A helical minibinder against a DUF3168 domain-containing protein

The starting design was a 92-residue minibinder that laid its second and third helices against a DUF3168 domain-containing protein from Spirochaetales. Nothing here rests on measurement; every structure and every effect on binding was predicted.

Target sequence: MSDNRDLYIEEGITNAVKILLTGRVNELLGESEFQIAPLEFSDRWSAAPAGVGAVAPVLRLSECERAEKERIVRLDAYSLTIRLVIPEGPDSERNAYAYGAVIGKALAEDPTLGGVVDRAVLTAKKYISPKTAFNGEGWEAVFTLRLTTEGMTV

Starting design: SENFPELDEVDSSDYEGDPPFRAFMRDLRRNARKLNREFDAEQEEEMAEEGLGMAYYRREKRKFRRELIKLGKKRIRRMMNFLLNARILRGE

The binder's helix 3 ran along most of the site. Near its beginning, it joined helix 2 in placing a group of leucines around target Ile72 and Met152. Midway, binder Lys74 and Arg78 formed salt bridges with target Asp118. Farther along, binder Phe82 and Leu89 rested on the target helix that carries Tyr8, Gly12 and Ile19. Each trial altered the best design so far, and a change was carried forward only if it improved the prediction.

Trial 1. Taken on its own, R78D appeared to disfavor predicted binding. Arg78, in the binder's helix 3, had paired with target Asp118, lain against Val116 and hydrogen-bonded to the backbone of Val116 and Glu150. The aspartate variant could not be placed reliably. Repulsion from target Asp118 and Glu150 was a plausible cause.

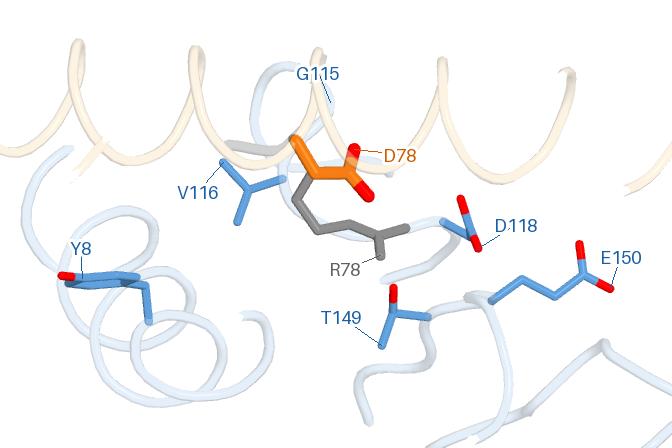
R78D, with the old side chain in gray, the new one in orange, and target residues including Val116, Asp118 and Glu150 in blue. The close-ups each come from a single predicted structure, whose polar contacts are dashed; the description keeps to bonds found in a majority of the models.

Trial 2. Predicted binding after R78L was on par with that of the best design so far. Leucine stayed against target Val116 but gave up the arginine's salt bridge and hydrogen bonds. Binder Lys74 traded its salt bridge with target Glu150 for a backbone hydrogen bond. This suggested that aspartate had suffered more from adding a negative charge than from removing a positive one.

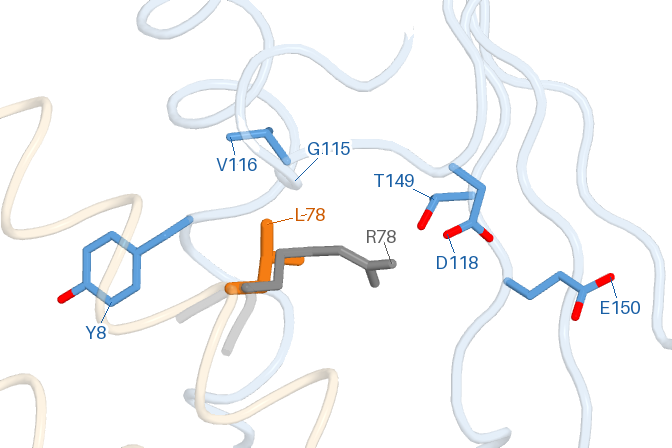
R78L beside target Val116, Asp118, Thr149 and Glu150.

Trial 3. For the D27F variant, the computed affinity held steady. Asp27, in the binder's helix 2, had sat close to the like charge of target Asp3. Phenylalanine kept the contact without the charge, so that repulsion had probably cost little.

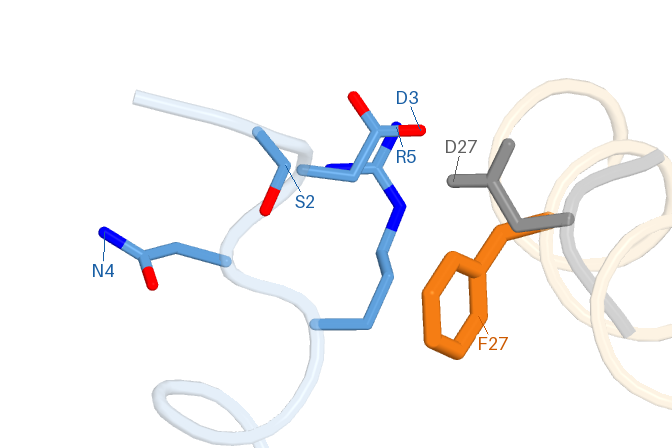
D27F beside target Ser2, Asp3, Asn4 and Arg5.

Trial 4. By itself, L35T appeared binding-neutral in the prediction. Binder Leu35 had reached from helix 2 to target Ile72 and Met152. The smaller, more polar threonine only grazed Ile72, and the binder shifted on the target. The contacts did not explain why this was tolerated.

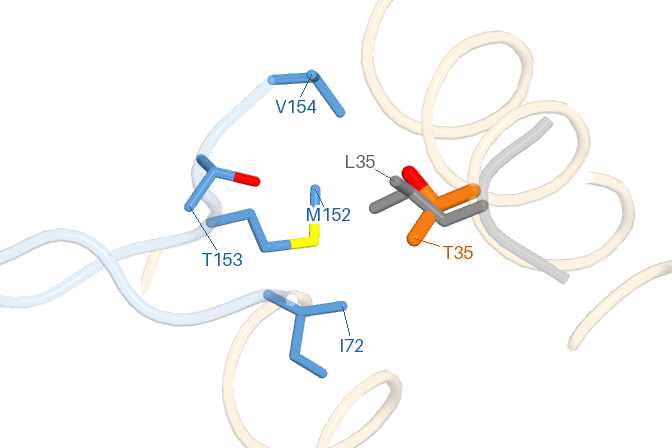
L35T with target Ile72, Met152, Thr153 and Val154.

Trial 5. Modelled binding after L89S was far worse than that of the best design so far. Leu89, near the end of the binder's helix 3, had covered target Asn15, Lys18 and Ile19. With serine, no dependable bound arrangement emerged. A short polar side chain was presumably unable to replace leucine's nonpolar cover on this target helix.

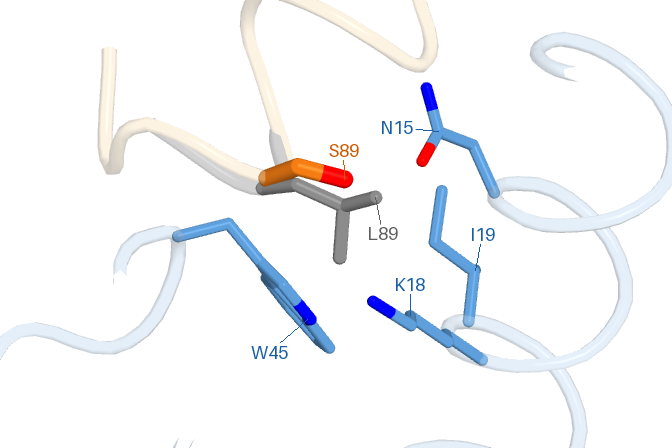
L89S with target Asn15, Lys18, Ile19 and Trp45.

Trial 6. For the L84R variant, the predicted affinity improved, and the change was carried forward. Leu84, in the binder's helix 3, had made no consistent contact with the target, whereas the long arginine donated a hydrogen bond to the backbone of target Gly114. Binder Asn81 also engaged Gly115 in the same target loop, although binder Arg78 lost its hydrogen bond to target Val116. Closer engagement of the loop may have helped, but this trial did not establish the cause.

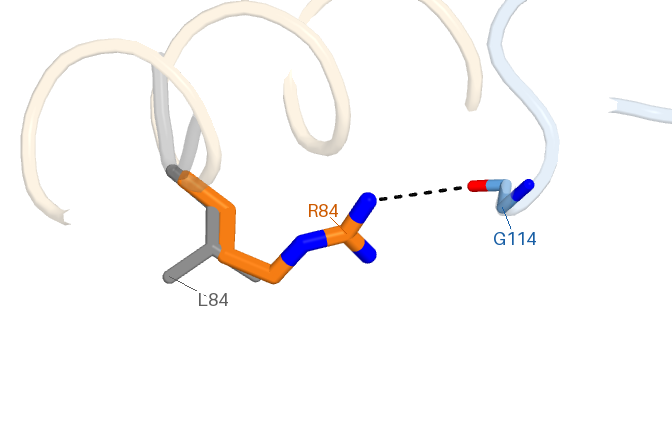
L84R near target Gly114.

Trial 7. Taken alone, F82P appeared to strongly disfavor predicted binding. Binder Phe82 had lain against target Tyr8, Glu11 and Gly12, and the proline variant had no reliable placement. Proline lacks the backbone amide hydrogen that a helix uses, so it probably distorted helix 3 as well as removing the ring's packing.

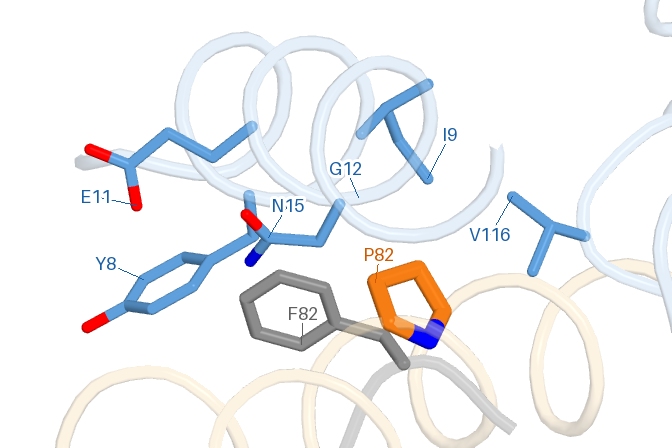
F82P beside target Tyr8, Glu11 and Gly12.

Trial 8. Computed binding after R84V was level with that of the best design so far, so Arg84 stayed in the binder. Valine lost the hydrogen bond to target Gly114 and found no lasting contact of its own, while binder Arg78 regained its bond to the backbone of target Val116. The Gly114 bond therefore seemed dispensable, and the contacts left the earlier gain over leucine unexplained.

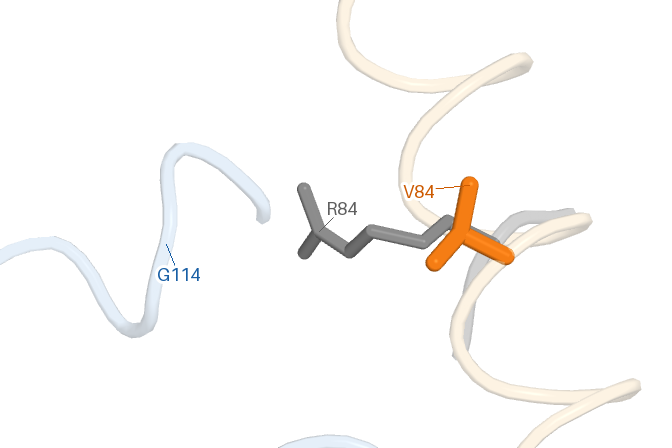
R84V near target Gly114.

Trial 9. For the F82I variant, the predicted affinity improved greatly, and the change was kept alongside L84R. Like phenylalanine, isoleucine touched target Tyr8 and Gly12, but it left Glu11 and reached Ile9 and Val116. Binder Arg78 also gained a hydrogen bond to the backbone of target Val116 and contact with Thr149. The compact, branched side chain probably fitted the nonpolar space between the target's helix and loop better than a flat ring, without proline's cost to the backbone.

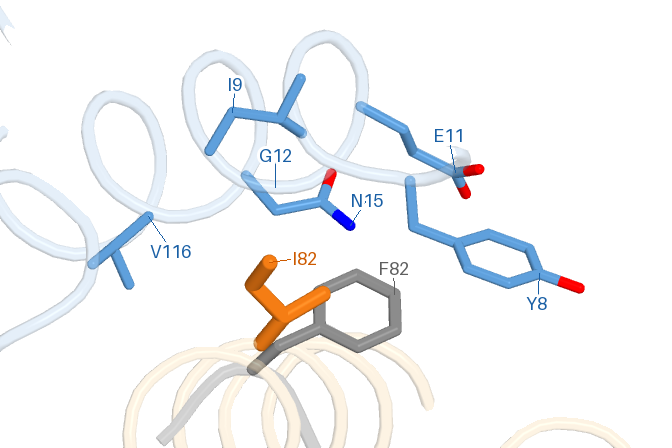
F82I among target Tyr8, Ile9, Glu11, Gly12 and Val116.

Trial 10. On its own, N31I appeared neutral for modelled binding. Asn31, in the binder's helix 2, had hydrogen-bonded to the backbone of target Thr153, and isoleucine leaned on target Arg5 instead. Binder Ala23 and Phe24 picked up contacts with target Asn4 and Arg5, while binder Arg75 lost a salt bridge to target Asp6. The gains and losses may have cancelled.

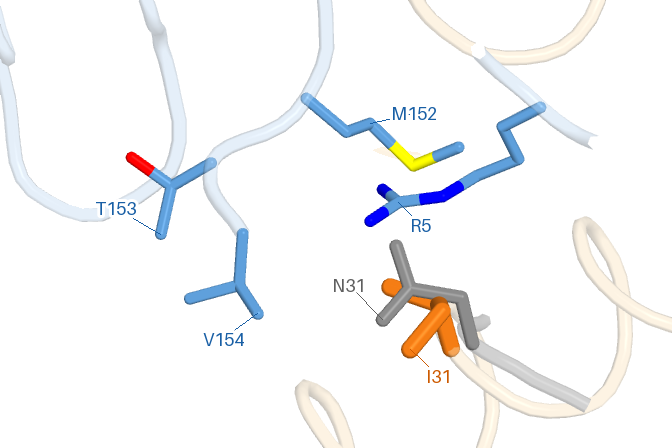
N31I with target Arg5, Met152, Thr153 and Val154.

Trial 11. Predicted binding after I88T roughly matched that of the best design so far. Both side chains, near the end of the binder's helix 3, touched target Ile19. Threonine retains a branched shape and a methyl group, which apparently sufficed.

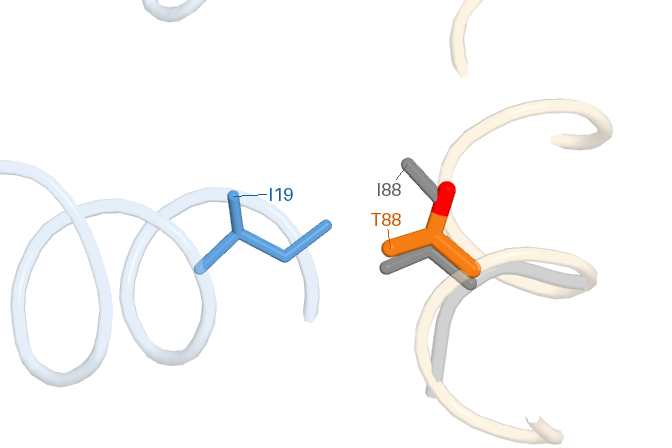
I88T beside target Ile19.

Trial 12. For the R75M variant, the computed affinity improved, and the change joined L84R and F82I. In the best design so far, Arg75 of helix 3 had formed a salt bridge with target Asp6. Methionine instead settled against target Arg5, Gly151 and Met152, and binder Ala23 and Phe24 came into contact with target Asn4 and Arg5. A flexible nonpolar chain probably suited this spot better than a positive charge near target Arg5. The gain came even though binder Arg84 lost its bond to target Gly114.

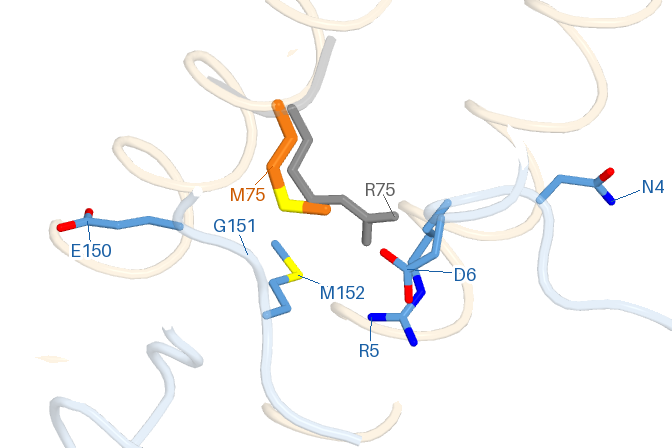
R75M among target Arg5, Asp6, Gly151 and Met152.

Trial 13. Taken on its own, P20D appeared to leave predicted binding unchanged. Pro20, early in the binder's helix 2, had rested on target Tyr8, and aspartate kept that contact while adding a hydrogen bond. Binder Ala23 and Phe24, however, parted from target Asn4 and Arg5, which may have offset the new bond.

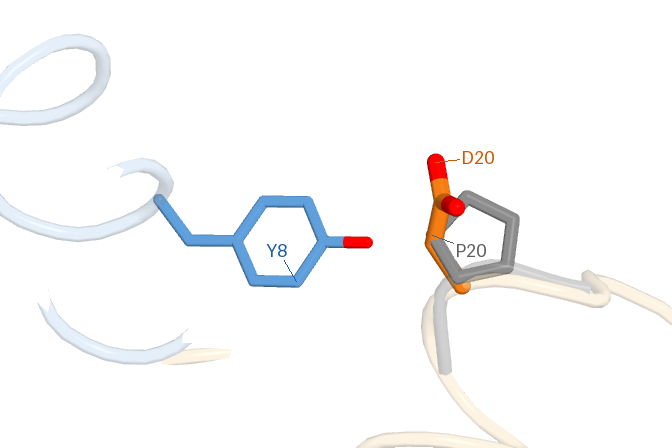
P20D beside target Tyr8.

Trial 14. Modelled binding after R78S was comparable to that of the best design so far. Serine gave up the links to target Asp118, Thr149 and Glu150, but stayed against Val116 and hydrogen-bonded to its backbone and to target Arg5. Binder Asn31 meanwhile lost its hold on that arginine. As with leucine, an uncharged residue that still touched target Val116 seemed adequate.

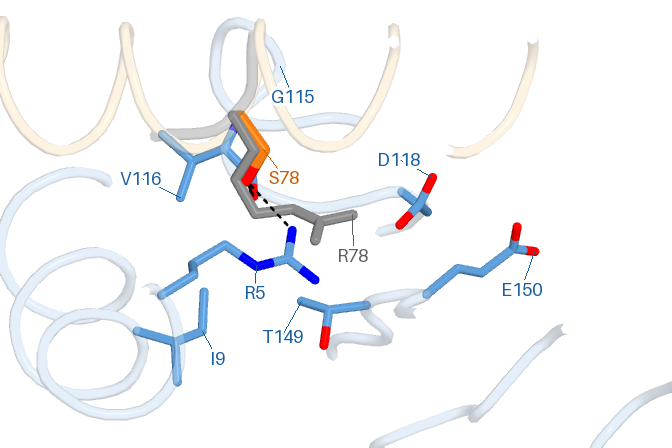
R78S with target Arg5, Val116, Asp118 and Glu150.

Trial 15. For the A23P variant, the expected affinity held steady. Alanine and proline both touched target Asn4. This position lay near the start of the binder's helix 2, where proline is generally easier to accommodate, which may explain the contrast with F82P.

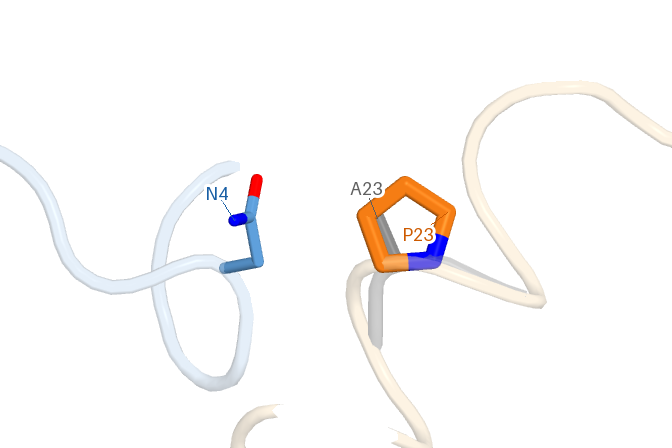
A23P beside target Asn4.

Trial 16. By itself, F39W was predicted to be binding-neutral. Phe39, in the binder's helix 2, had lain against target Arg71, and tryptophan did the same. The larger ring found no new partner, so its extra surface apparently went unused.

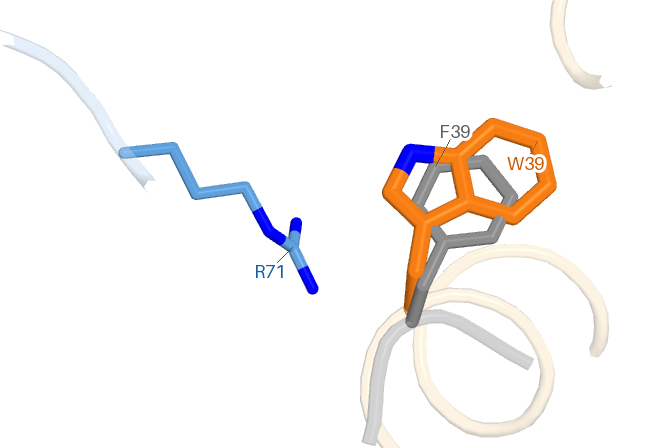
F39W beside target Arg71.

Trial 17. Computed binding after F39V was on par with that of the best design so far. Valine also reached target Arg71, and binder Glu38 gained a salt bridge to it, while binder Asn31 and Leu71 lost some contacts. With a small side chain and a large one both tolerated, size seemed to matter little here.

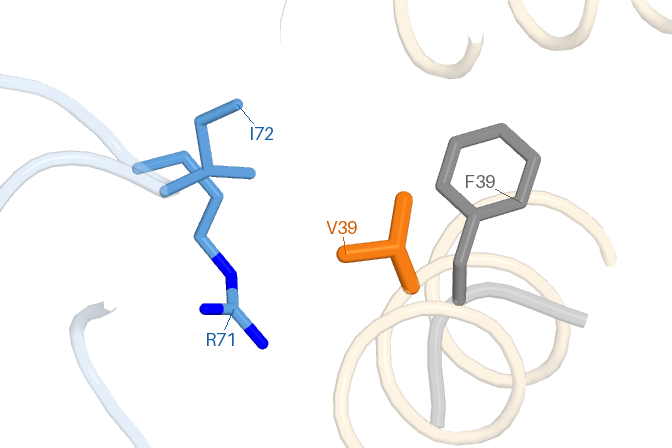
F39V with target Arg71 and Ile72.

The best design overall came from trial 12 and carried R75M, F82I and L84R. Its predicted binding was far better than that of the starting design, and its interface was modelled with confidence.

Final design: SENFPELDEVDSSDYEGDPPFRAFMRDLRRNARKLNREFDAEQEEEMAEEGLGMAYYRREKRKFRRELIKLGKKMIRRMMNILRNARILRGE

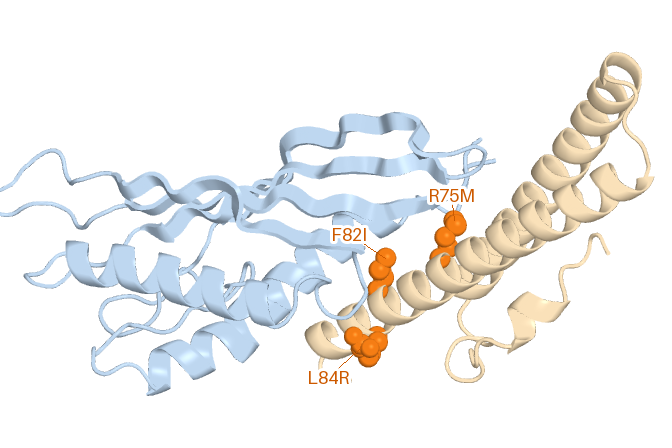
The whole final complex, with the target in pale blue, the binder in pale orange and the side chains that differ from the start as orange spheres.

The predictions favored a binder whose helix 3 presented well-fitted nonpolar side chains: methionine at 75 against target Arg5, Gly151 and Met152, isoleucine at 82 among target Tyr8, Ile9, Gly12 and Val116, and leucine at 89 over target Asn15 and Ile19. At binder position 84 they preferred arginine to leucine, though valine did about as well as arginine. Binder Leu28, Leu68 and Leu71 around target Met152, and binder Lys74 beside target Asp118 and Glu150, also belonged to the interface, but were never varied.

The predictions allowed more freedom at binder position 78, which accepted arginine, leucine or serine, at position 88, and at every position tried in helix 2. An added hydrogen bond or salt bridge was no assurance of a gain. They argued against a negative charge at binder position 78, facing the target's acidic residues, against proline at 82, and against a small polar side chain at 89.